How can a binder cover a patch of oily side chains while also satisfying the polar backbone of a strand running through it? This site, on a putative restriction endonuclease domain-containing protein from Cyanobacteriota, poses that problem to a 119-residue nanobody. All structures and outcomes here are computed rather than measured, so read each effect on binding as a prediction.

Target: MPGGTATHSAIAINISVFLGFLLRDRDFRLYNSDLRLWIPEYNCGTYTDLMIVNHEPEFNGDRKDEILNPLFIVEVLSPATEADDRGDKFRKYRSLPSFCE

Starting nanobody: QLQLVESGGGLVQAGGSLRLSCTASGRSNAMGWFRQGPGKEREFVALILVIADGTYYADSVKGRFTISRDNAKNTLYLQMNSLKSEDTAVYYCAAGWILTLSPDYYSYWGKGTRVTVSS

Co-folded model of the target and the binder:
């Protein structure tokens, strides 16, 4: 998926650096928007700006580009699909056992 | 249902300081401050990631504002120093589960507290 504005890109990078440094001594993994999140209850995949995974990623089957177990999700901005995408994504995120609520 | 109640707003001269407080009735993963100036849209000010005590600031307030949290009181603070007239706004406390700078992704909001900075 193409990126957003230069502003969105710069903020996403700043957040990545912030989280990378903050969590550097912990058993967390950070992944950018290239990695797909699989949501089994809704049989769908989606992309986020960043995902934080506790310890190790759990992959969907034999795929190495699609994970099941985010602890936290980062969404910087979603200008193209704001209302529908925000509500739908959050409802789906809440179905994941790993998602911190 | 998470309830957020802000306090600490008021009138202050430029260069002055104020401390805002936000008491929460429950827990969340991320808490933050937003503000809305006259005729403007609500904009991000600062956030704290609760589990890691990590803080992140808008460029316009970096070095002047400090966000902090008192877990025992379940209270979020915003210490605002070196205030400028452009800091005049209604300040809102927000909470949610997603780490975000977008007000649209925060699920819970306070009613706001007004800060006026006079020259």
């Amino acid at each position: 998926m193409p990126g957003g504005t230069a502003t969105h890109s710069a903020i996403a990078i700043n957040i990545s650096v912030f989280l990378g440094f903050l969590l550097r001594d912990r058993d967390f993994r950070l992944y950018n928007s290239d990695l797909r999140l699989w949501i089994p209850e809704y049989n769908c995949g989606t992309y986020t700006d960043l995902m934080i995974v506790n310890h190790e990623p759990e992959f969907n089957g034999d795929r190495k580009d699609e994970i099941l177990n985010p602890l936290f999700i980062v969404e910087v901005l979603s200008p193209a699909t704001e209302a529908d995408d925000r509500g739908d994504k959050f409802r789906k995120y809440r179905s994941l056992p790993s998602f911190c609520e | 249902q998470l309830q957020l109640v802000e306090s600490g707003g008021g009138l202050v001269q430029a260069g002055g300081s104020l401390r805002l407080s936000c008491t929460a009735s429950g827990r969340s993963n991320a808490m933050g401050w937003f503000r809305q100036g006259p005729g403007k849209e609500r904009e991000f000010v600062a956030l704290i990631l609760v589990i890691a005590d990590g803080t992140y600031y808008a460029d316009s307030v970096k070095g002047r504002f400090t966000i902090s949290r008192d877990n025992a009181k379940n209270t979020l603070y915003l210490q605002m120093n070196s205030l400028k007239s452009e800091d005049t706004a209604v300040y809102y406390c927000a909470a949610g589960w997603i780490l975000t700078l977008s007000p649209d992704y925060y699920s819970y909001w306070g009613k706001g507290t007004r800060v006026t900075v006079s020259s």

Numbering is sequential along each chain, with no antibody scheme. At the start, binder Leu99 pairs its backbone with target Ile73 and Glu75, binder Tyr56 lies against a target helix at Ile15 and Phe18, and binder Asp104 forms a salt bridge with target Arg86. Each design alters the running best, and its substitutions are carried forward only where stated.

Q: For predicted binding, is p.Leu99Phe + p.Thr100Ser an improvement or a regression over the starting nanobody?

A: An improvement, and both substitutions are carried forward. Binder Phe99 keeps the backbone pairing and the contact with target Val74, though it loses target Leu19. Binder Ser100 hydrogen-bonds to the target backbone at Val76 as well as Glu75. That added bond may help, but neither substitution is tested alone.

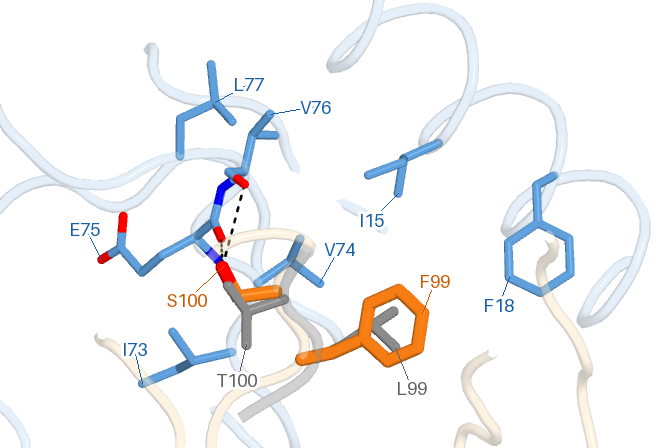
The p.Leu99Phe + p.Thr100Ser substitutions, with old side chains gray, new ones orange, and target residues including Val74, Glu75 and Val76 blue. In every panel, a dashed line is a polar contact in that particular model; the text follows the consensus of the predictions, so the two can differ.

Q: Is the target predicted to be bound less tightly after p.Tyr56Phe?

A: Yes, less tightly. Without its hydroxyl, the ring still meets target Ile15 and Phe18, so the local contacts do not explain the decline. Farther off, binder Ser102 loses its hydrogen bond to target Ser78.

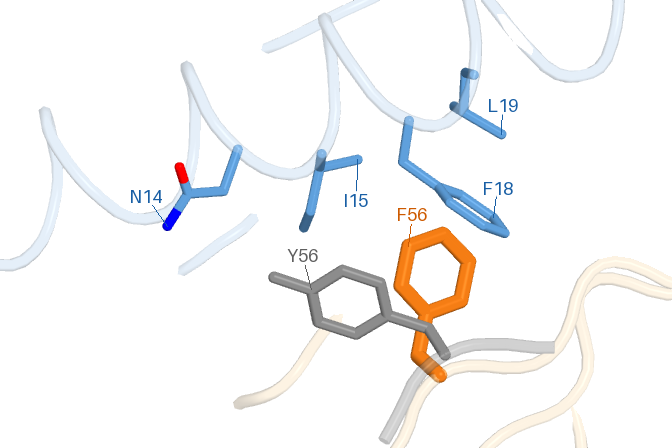
The p.Tyr56Phe substitution beside target Asn14, Ile15, Phe18 and Leu19.

Q: Is p.Ser100Arg expected to bind less or more avidly than the running best?

A: Far less avidly. The nanobody can no longer be placed with confidence. The serine it replaces bonds to the target backbone at Glu75 and Val76, and a long, charged arginine probably cannot fit so close to the strand.

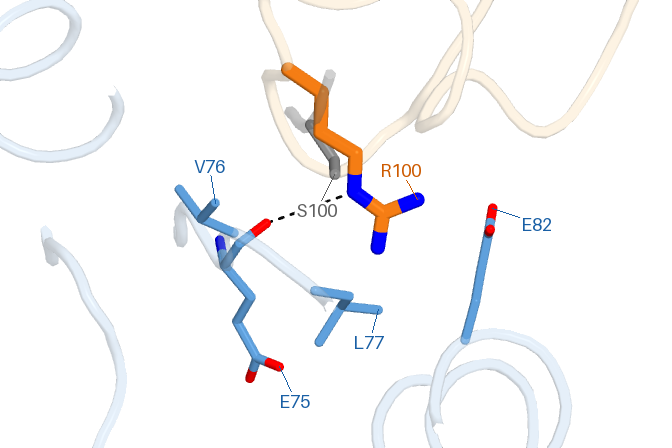
The p.Ser100Arg substitution near target Glu75, Val76, Leu77 and Glu82.

Q: Is p.Ile98Thr + p.Ser100Asp an improvement or a regression in modeled binding?

A: A large regression, with no reliable docked structure. Binder Ile98 normally rests against target Ile73, Glu75 and Tyr93. Threonine offers less nonpolar surface, while aspartate brings a negative charge near target Glu75. Either could be responsible.

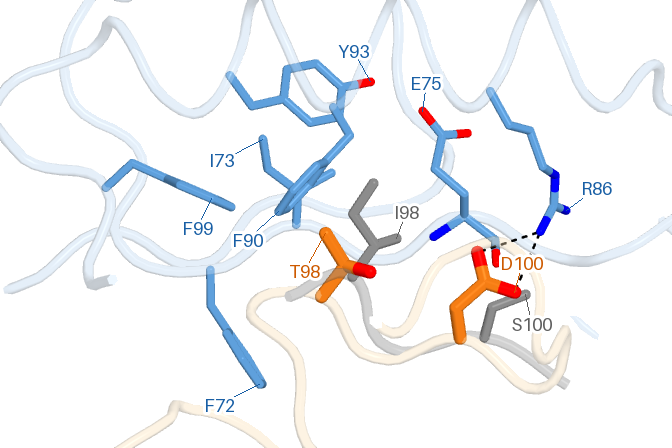
The p.Ile98Thr + p.Ser100Asp substitutions with target Ile73, Glu75 and Tyr93.

Q: Should we expect a looser hold on the target after p.Trp97Arg + p.Leu101Pro?

A: Yes, a looser one is predicted. Binder Trp97 spans target Phe90, Phe99 and Cys100, of which arginine retains only Phe99. Binder Pro101 lacks an amide hydrogen and loses leucine's backbone bond to target Val76. Both losses plausibly contribute.

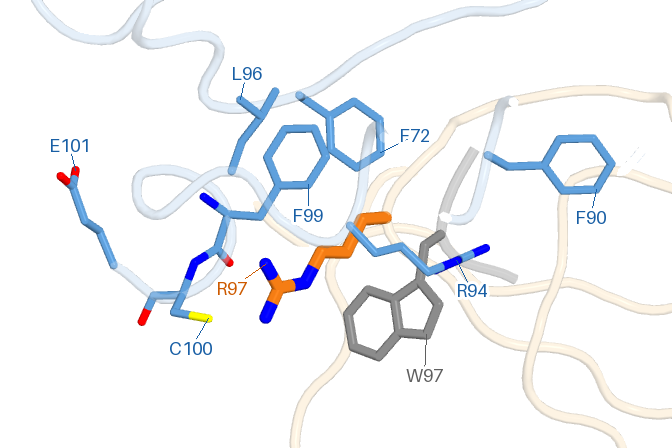
The p.Trp97Arg substitution among target Phe90, Phe99 and Cys100.

Q: Would p.Gly54Pro + p.Asp104Arg be predicted to bind less or more avidly?

A: Less avidly. Binder Pro54 makes fuller contact with target Leu22 than glycine does, but binder Arg104 trades the salt bridge to target Arg86 for two neighboring positive charges. Repulsion is a likely cost, although proline's effect cannot be separated from it.

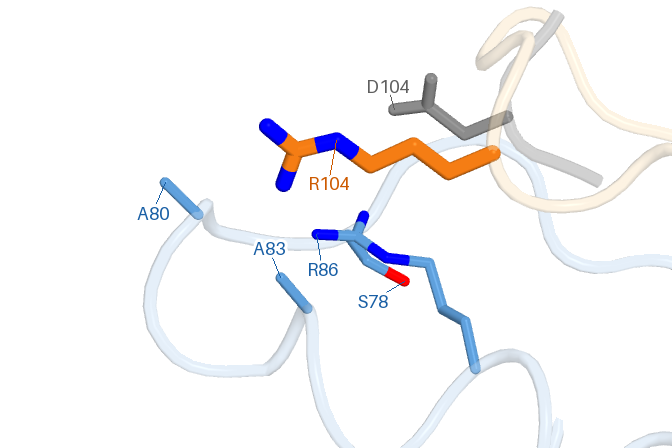
The p.Asp104Arg substitution beside target Ser78 and Arg86.

Q: Does p.Tyr56Phe + p.Trp97Ala + p.Ser102Trp mark an improvement or a regression in computed binding?

A: A regression. Binder Trp102 reaches target His8, Ser78 and Pro79, and the nanobody shifts. The tryptophan bonds to the backbone of target Val76, but binder Ser100 and Leu101 lose their bonds there. Binder Ala97 still touches target Phe90 and Phe99, with a much smaller side chain. Since p.Tyr56Phe is unfavorable alone, the shift need not be the whole cause.

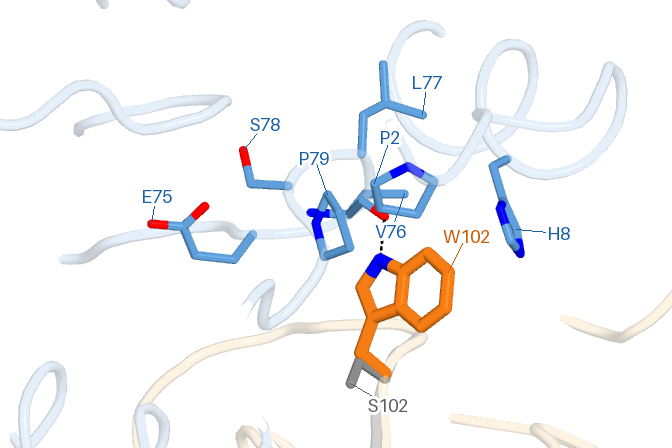
The p.Ser102Trp substitution near target His8, Ser78 and Pro79, with the old binder laid onto the new pose.

Q: Will the modeled target be held less tightly after p.Ala52Ser?

A: Yes, far less tightly in the prediction, which yields no dependable complex. Binder Ala52 sits against target Leu22. An added hydroxyl may be both too bulky and too polar for this hydrophobic spot.

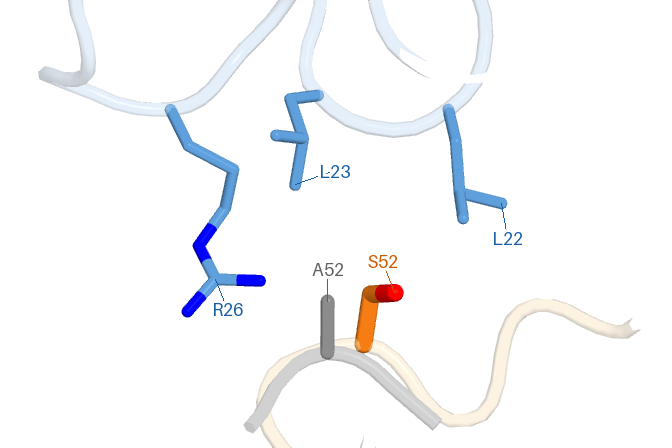
The p.Ala52Ser substitution beside target Leu22, Leu23 and Arg26.

Q: Can you tell me whether p.Tyr56Ile is expected to bind less or more avidly?

A: Less avidly. Isoleucine keeps tyrosine's contacts with target Ile15 and Phe18, and binder Ile98 gains target Phe90, so the contacts offer no clear explanation. With phenylalanine also falling short, the position seems to prefer the complete tyrosine side chain.

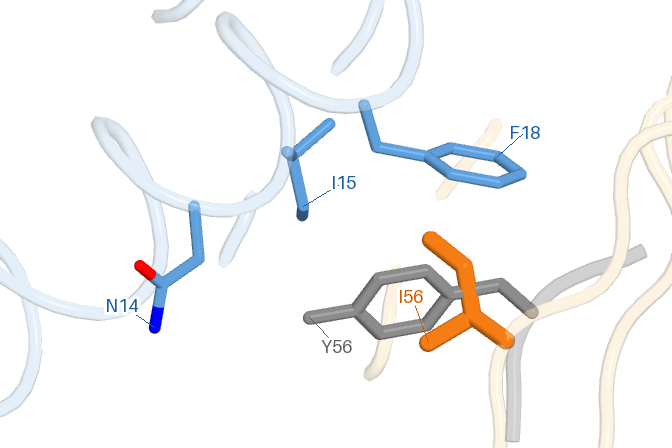
The p.Tyr56Ile substitution with target Asn14, Ile15 and Phe18.

Q: In predicted binding, is p.Tyr56Arg + p.Ser102Gly + p.Asp104Gly a step forward or back?

A: A large step back, leaving the nanobody's placement uncertain. Arginine puts charge where tyrosine covers target Ile15 and Phe18. The glycines remove the side chains that bond to target Ser78 and Arg86. The damage may be shared among them.

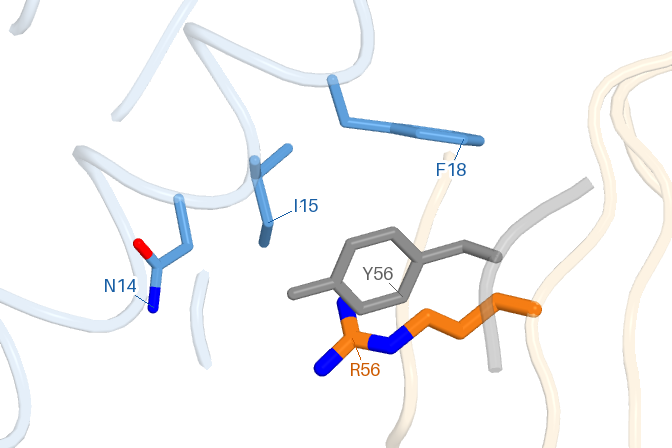
The p.Tyr56Arg substitution with target Asn14, Ile15 and Phe18.

Q: Is weaker binding predicted after p.Gly54Asp + p.Asp104Arg?

A: Yes, much weaker, and no trustworthy arrangement emerges. The salt-bridge partner of target Arg86 is again removed, and aspartate adds charge near target Phe18 and Leu22. This design fares worse than its Pro54 counterpart, suggesting that binder position 54 tolerates aspartate poorly.

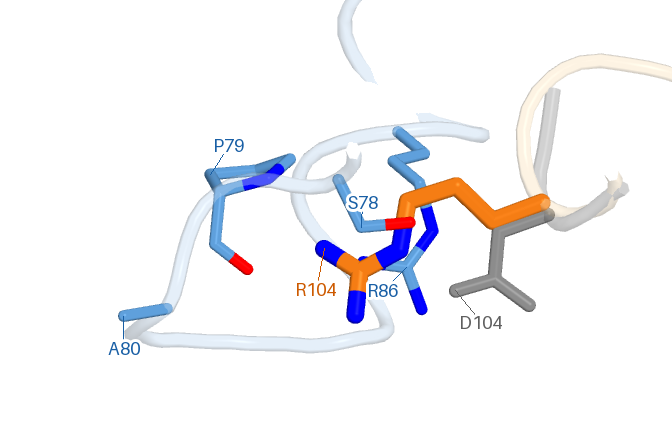
The p.Asp104Arg substitution near target Ser78 and Arg86, with the variant laid onto the earlier design's pose.

Q: Is p.Ala52Gly computed to bind less or more avidly than the running best?

A: Far more avidly, and it becomes the running best. Glycine only grazes target Leu22 and Leu23, but binder Leu49, Val50 and Ile51 gain contacts with target Phe18, Phe72 and Leu23, respectively. Removing the methyl group probably gives the loop room or flexibility to settle, which also fits serine's poor showing.

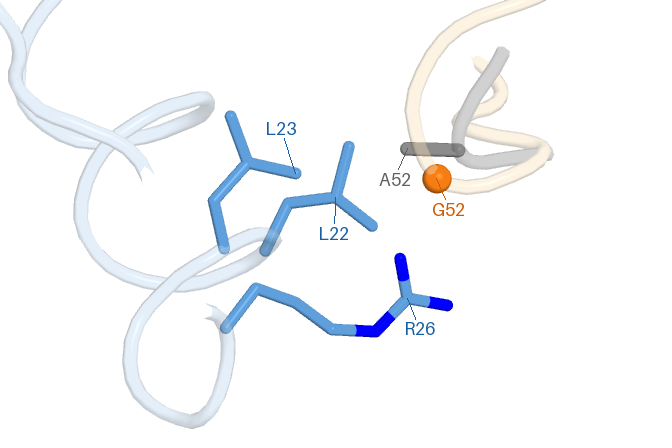
The p.Ala52Gly substitution beside target Leu22, Leu23 and Arg26.

Q: Is p.Asn29Lys + p.Phe99Met + p.Leu101Ile an improvement or a regression in expected binding?

A: An improvement, and all three are carried forward. Binder Lys29 stays against target Phe72 and adds hydrogen bonds to the target backbone at Leu71, Phe99 and Glu101. The binder's flexible Met99 preserves the strand pairing and also reaches target Phe18. Binder Ile101 keeps target Ile11, exchanges Ile15 for Leu77, and loses the backbone bond to Val76. No single substitution can be given the credit.

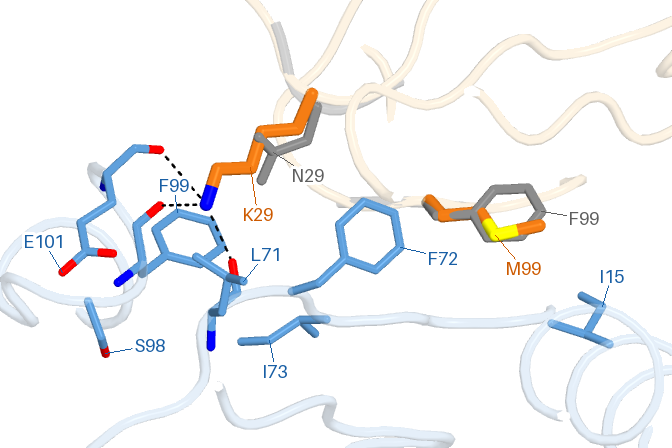
The p.Asn29Lys + p.Phe99Met substitutions with target Ile15, Leu71, Phe72 and Glu101.

Q: Does the predicted grip on the target loosen after p.Gly52Pro + p.Ile98Val + p.Ser100Gly?

A: Yes, greatly, and no convincing binding mode remains. Proline adds bulk and rigidity near target Leu22, valine shortens a side chain nestled between the target strand and Tyr93, and glycine removes serine's hydrogen-bonding hydroxyl. Any of these could matter.

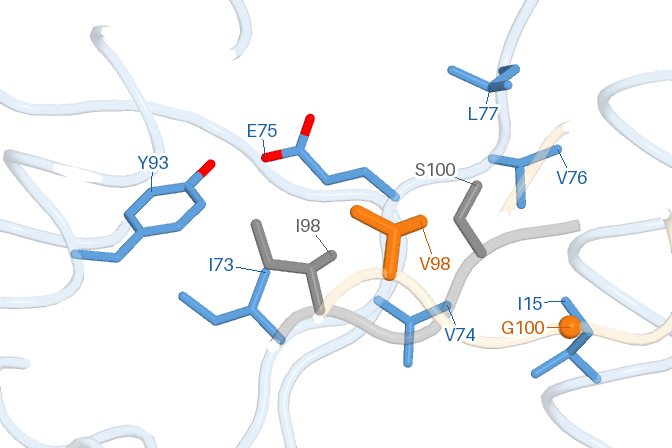
The p.Ile98Val + p.Ser100Gly substitutions near target Ile73, Glu75, Val76 and Tyr93.

Q: Would you expect p.Gly54Lys + p.Ile98Asp + p.Ser100Thr to bind less or more avidly?

A: Far less avidly, with a modeled complex too uncertain to interpret. Aspartate replaces an isoleucine surrounded by target Ile73, Val74, Tyr93 and Phe99, where burying charge is probably costly. Lysine adds another charge near target Phe18. Binder Thr100, present at the start, seems a less likely cause, though none is isolated.

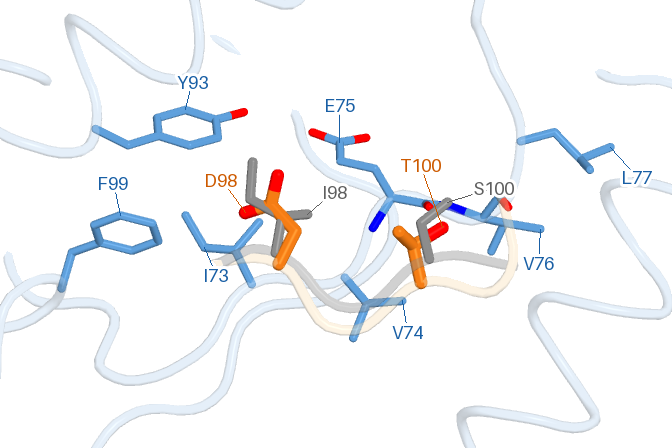
The p.Ile98Asp + p.Ser100Thr substitutions near target Ile73, Glu75 and Tyr93, with the variant laid onto the earlier design's pose.

Q: For computed binding, is p.Ile51Leu + p.Tyr105Gly an improvement or a regression?

A: A regression. Like isoleucine, binder Leu51 touches target Leu23, Phe28, Ile52 and Phe72. Binder Gly105 gives up tyrosine's contacts with target Glu75, Ser78 and Arg86, and binder Ser102 loses its bond to target Ser78. The missing ring is the likelier cause, but it is not tested alone.

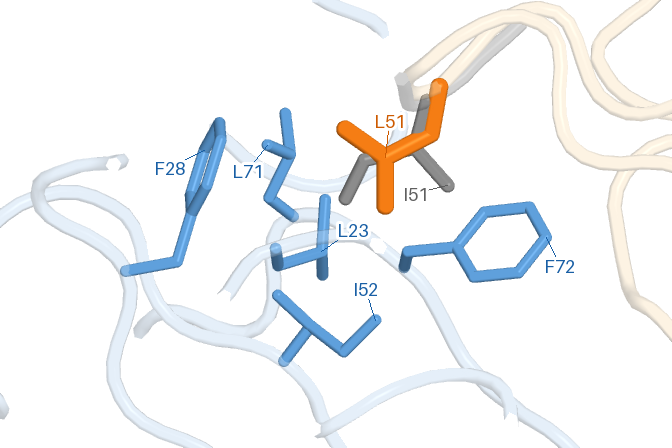
The p.Ile51Leu substitution among target Leu23, Phe28, Ile52 and Phe72.

The best design overall differs from the start by p.Asn29Lys + p.Ala52Gly + p.Leu99Met + p.Thr100Ser + p.Leu101Ile. It is predicted to bind far better than the start, with a confidently modeled interface.

Its sequence: QLQLVESGGGLVQAGGSLRLSCTASGRSKAMGWFRQGPGKEREFVALILVIGDGTYYADSVKGRFTISRDNAKNTLYLQMNSLKSEDTAVYYCAAGWIMSISPDYYSYWGKGTRVTVSS

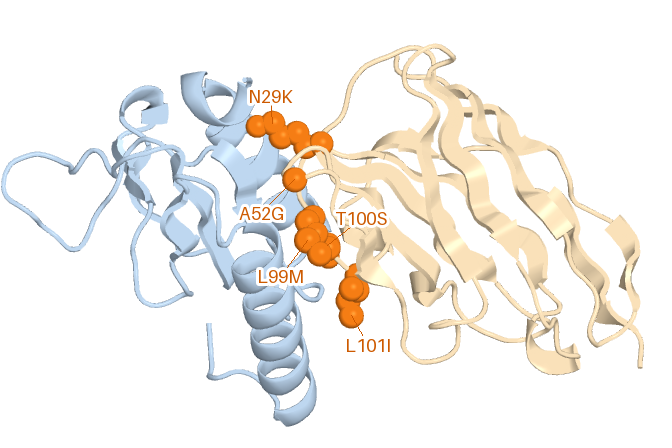
The whole final complex, with the target pale blue, the binder pale orange, and side chains that differ from the start as orange spheres.

What does this target want from a binder? The predictions favor a loop that pairs with the target backbone from Ile73 to Val76, with hydrophobic side chains at binder positions 97, 98, 99 and 101 and a small serine at 100. Beside it, binder Ser102, Asp104 and Tyr105 supply a hydroxyl, a negative charge and a ring for the patch around target Ser78 and Arg86. Against the target's helix, they favor tyrosine at binder position 56 and glycine at 52, with nonpolar Leu49 and Ile51 close by. Binder Lys29 bonds to the target backbone as part of a favorable combination.

The predictions disfavor added bulk at binder position 52, arginine at 100, and replacing Tyr56. Less directly, the combined substitutions argue against polar or charged residues at binder position 98, charge at 54, a positive charge at 104, and removing the rings at 97 and 105.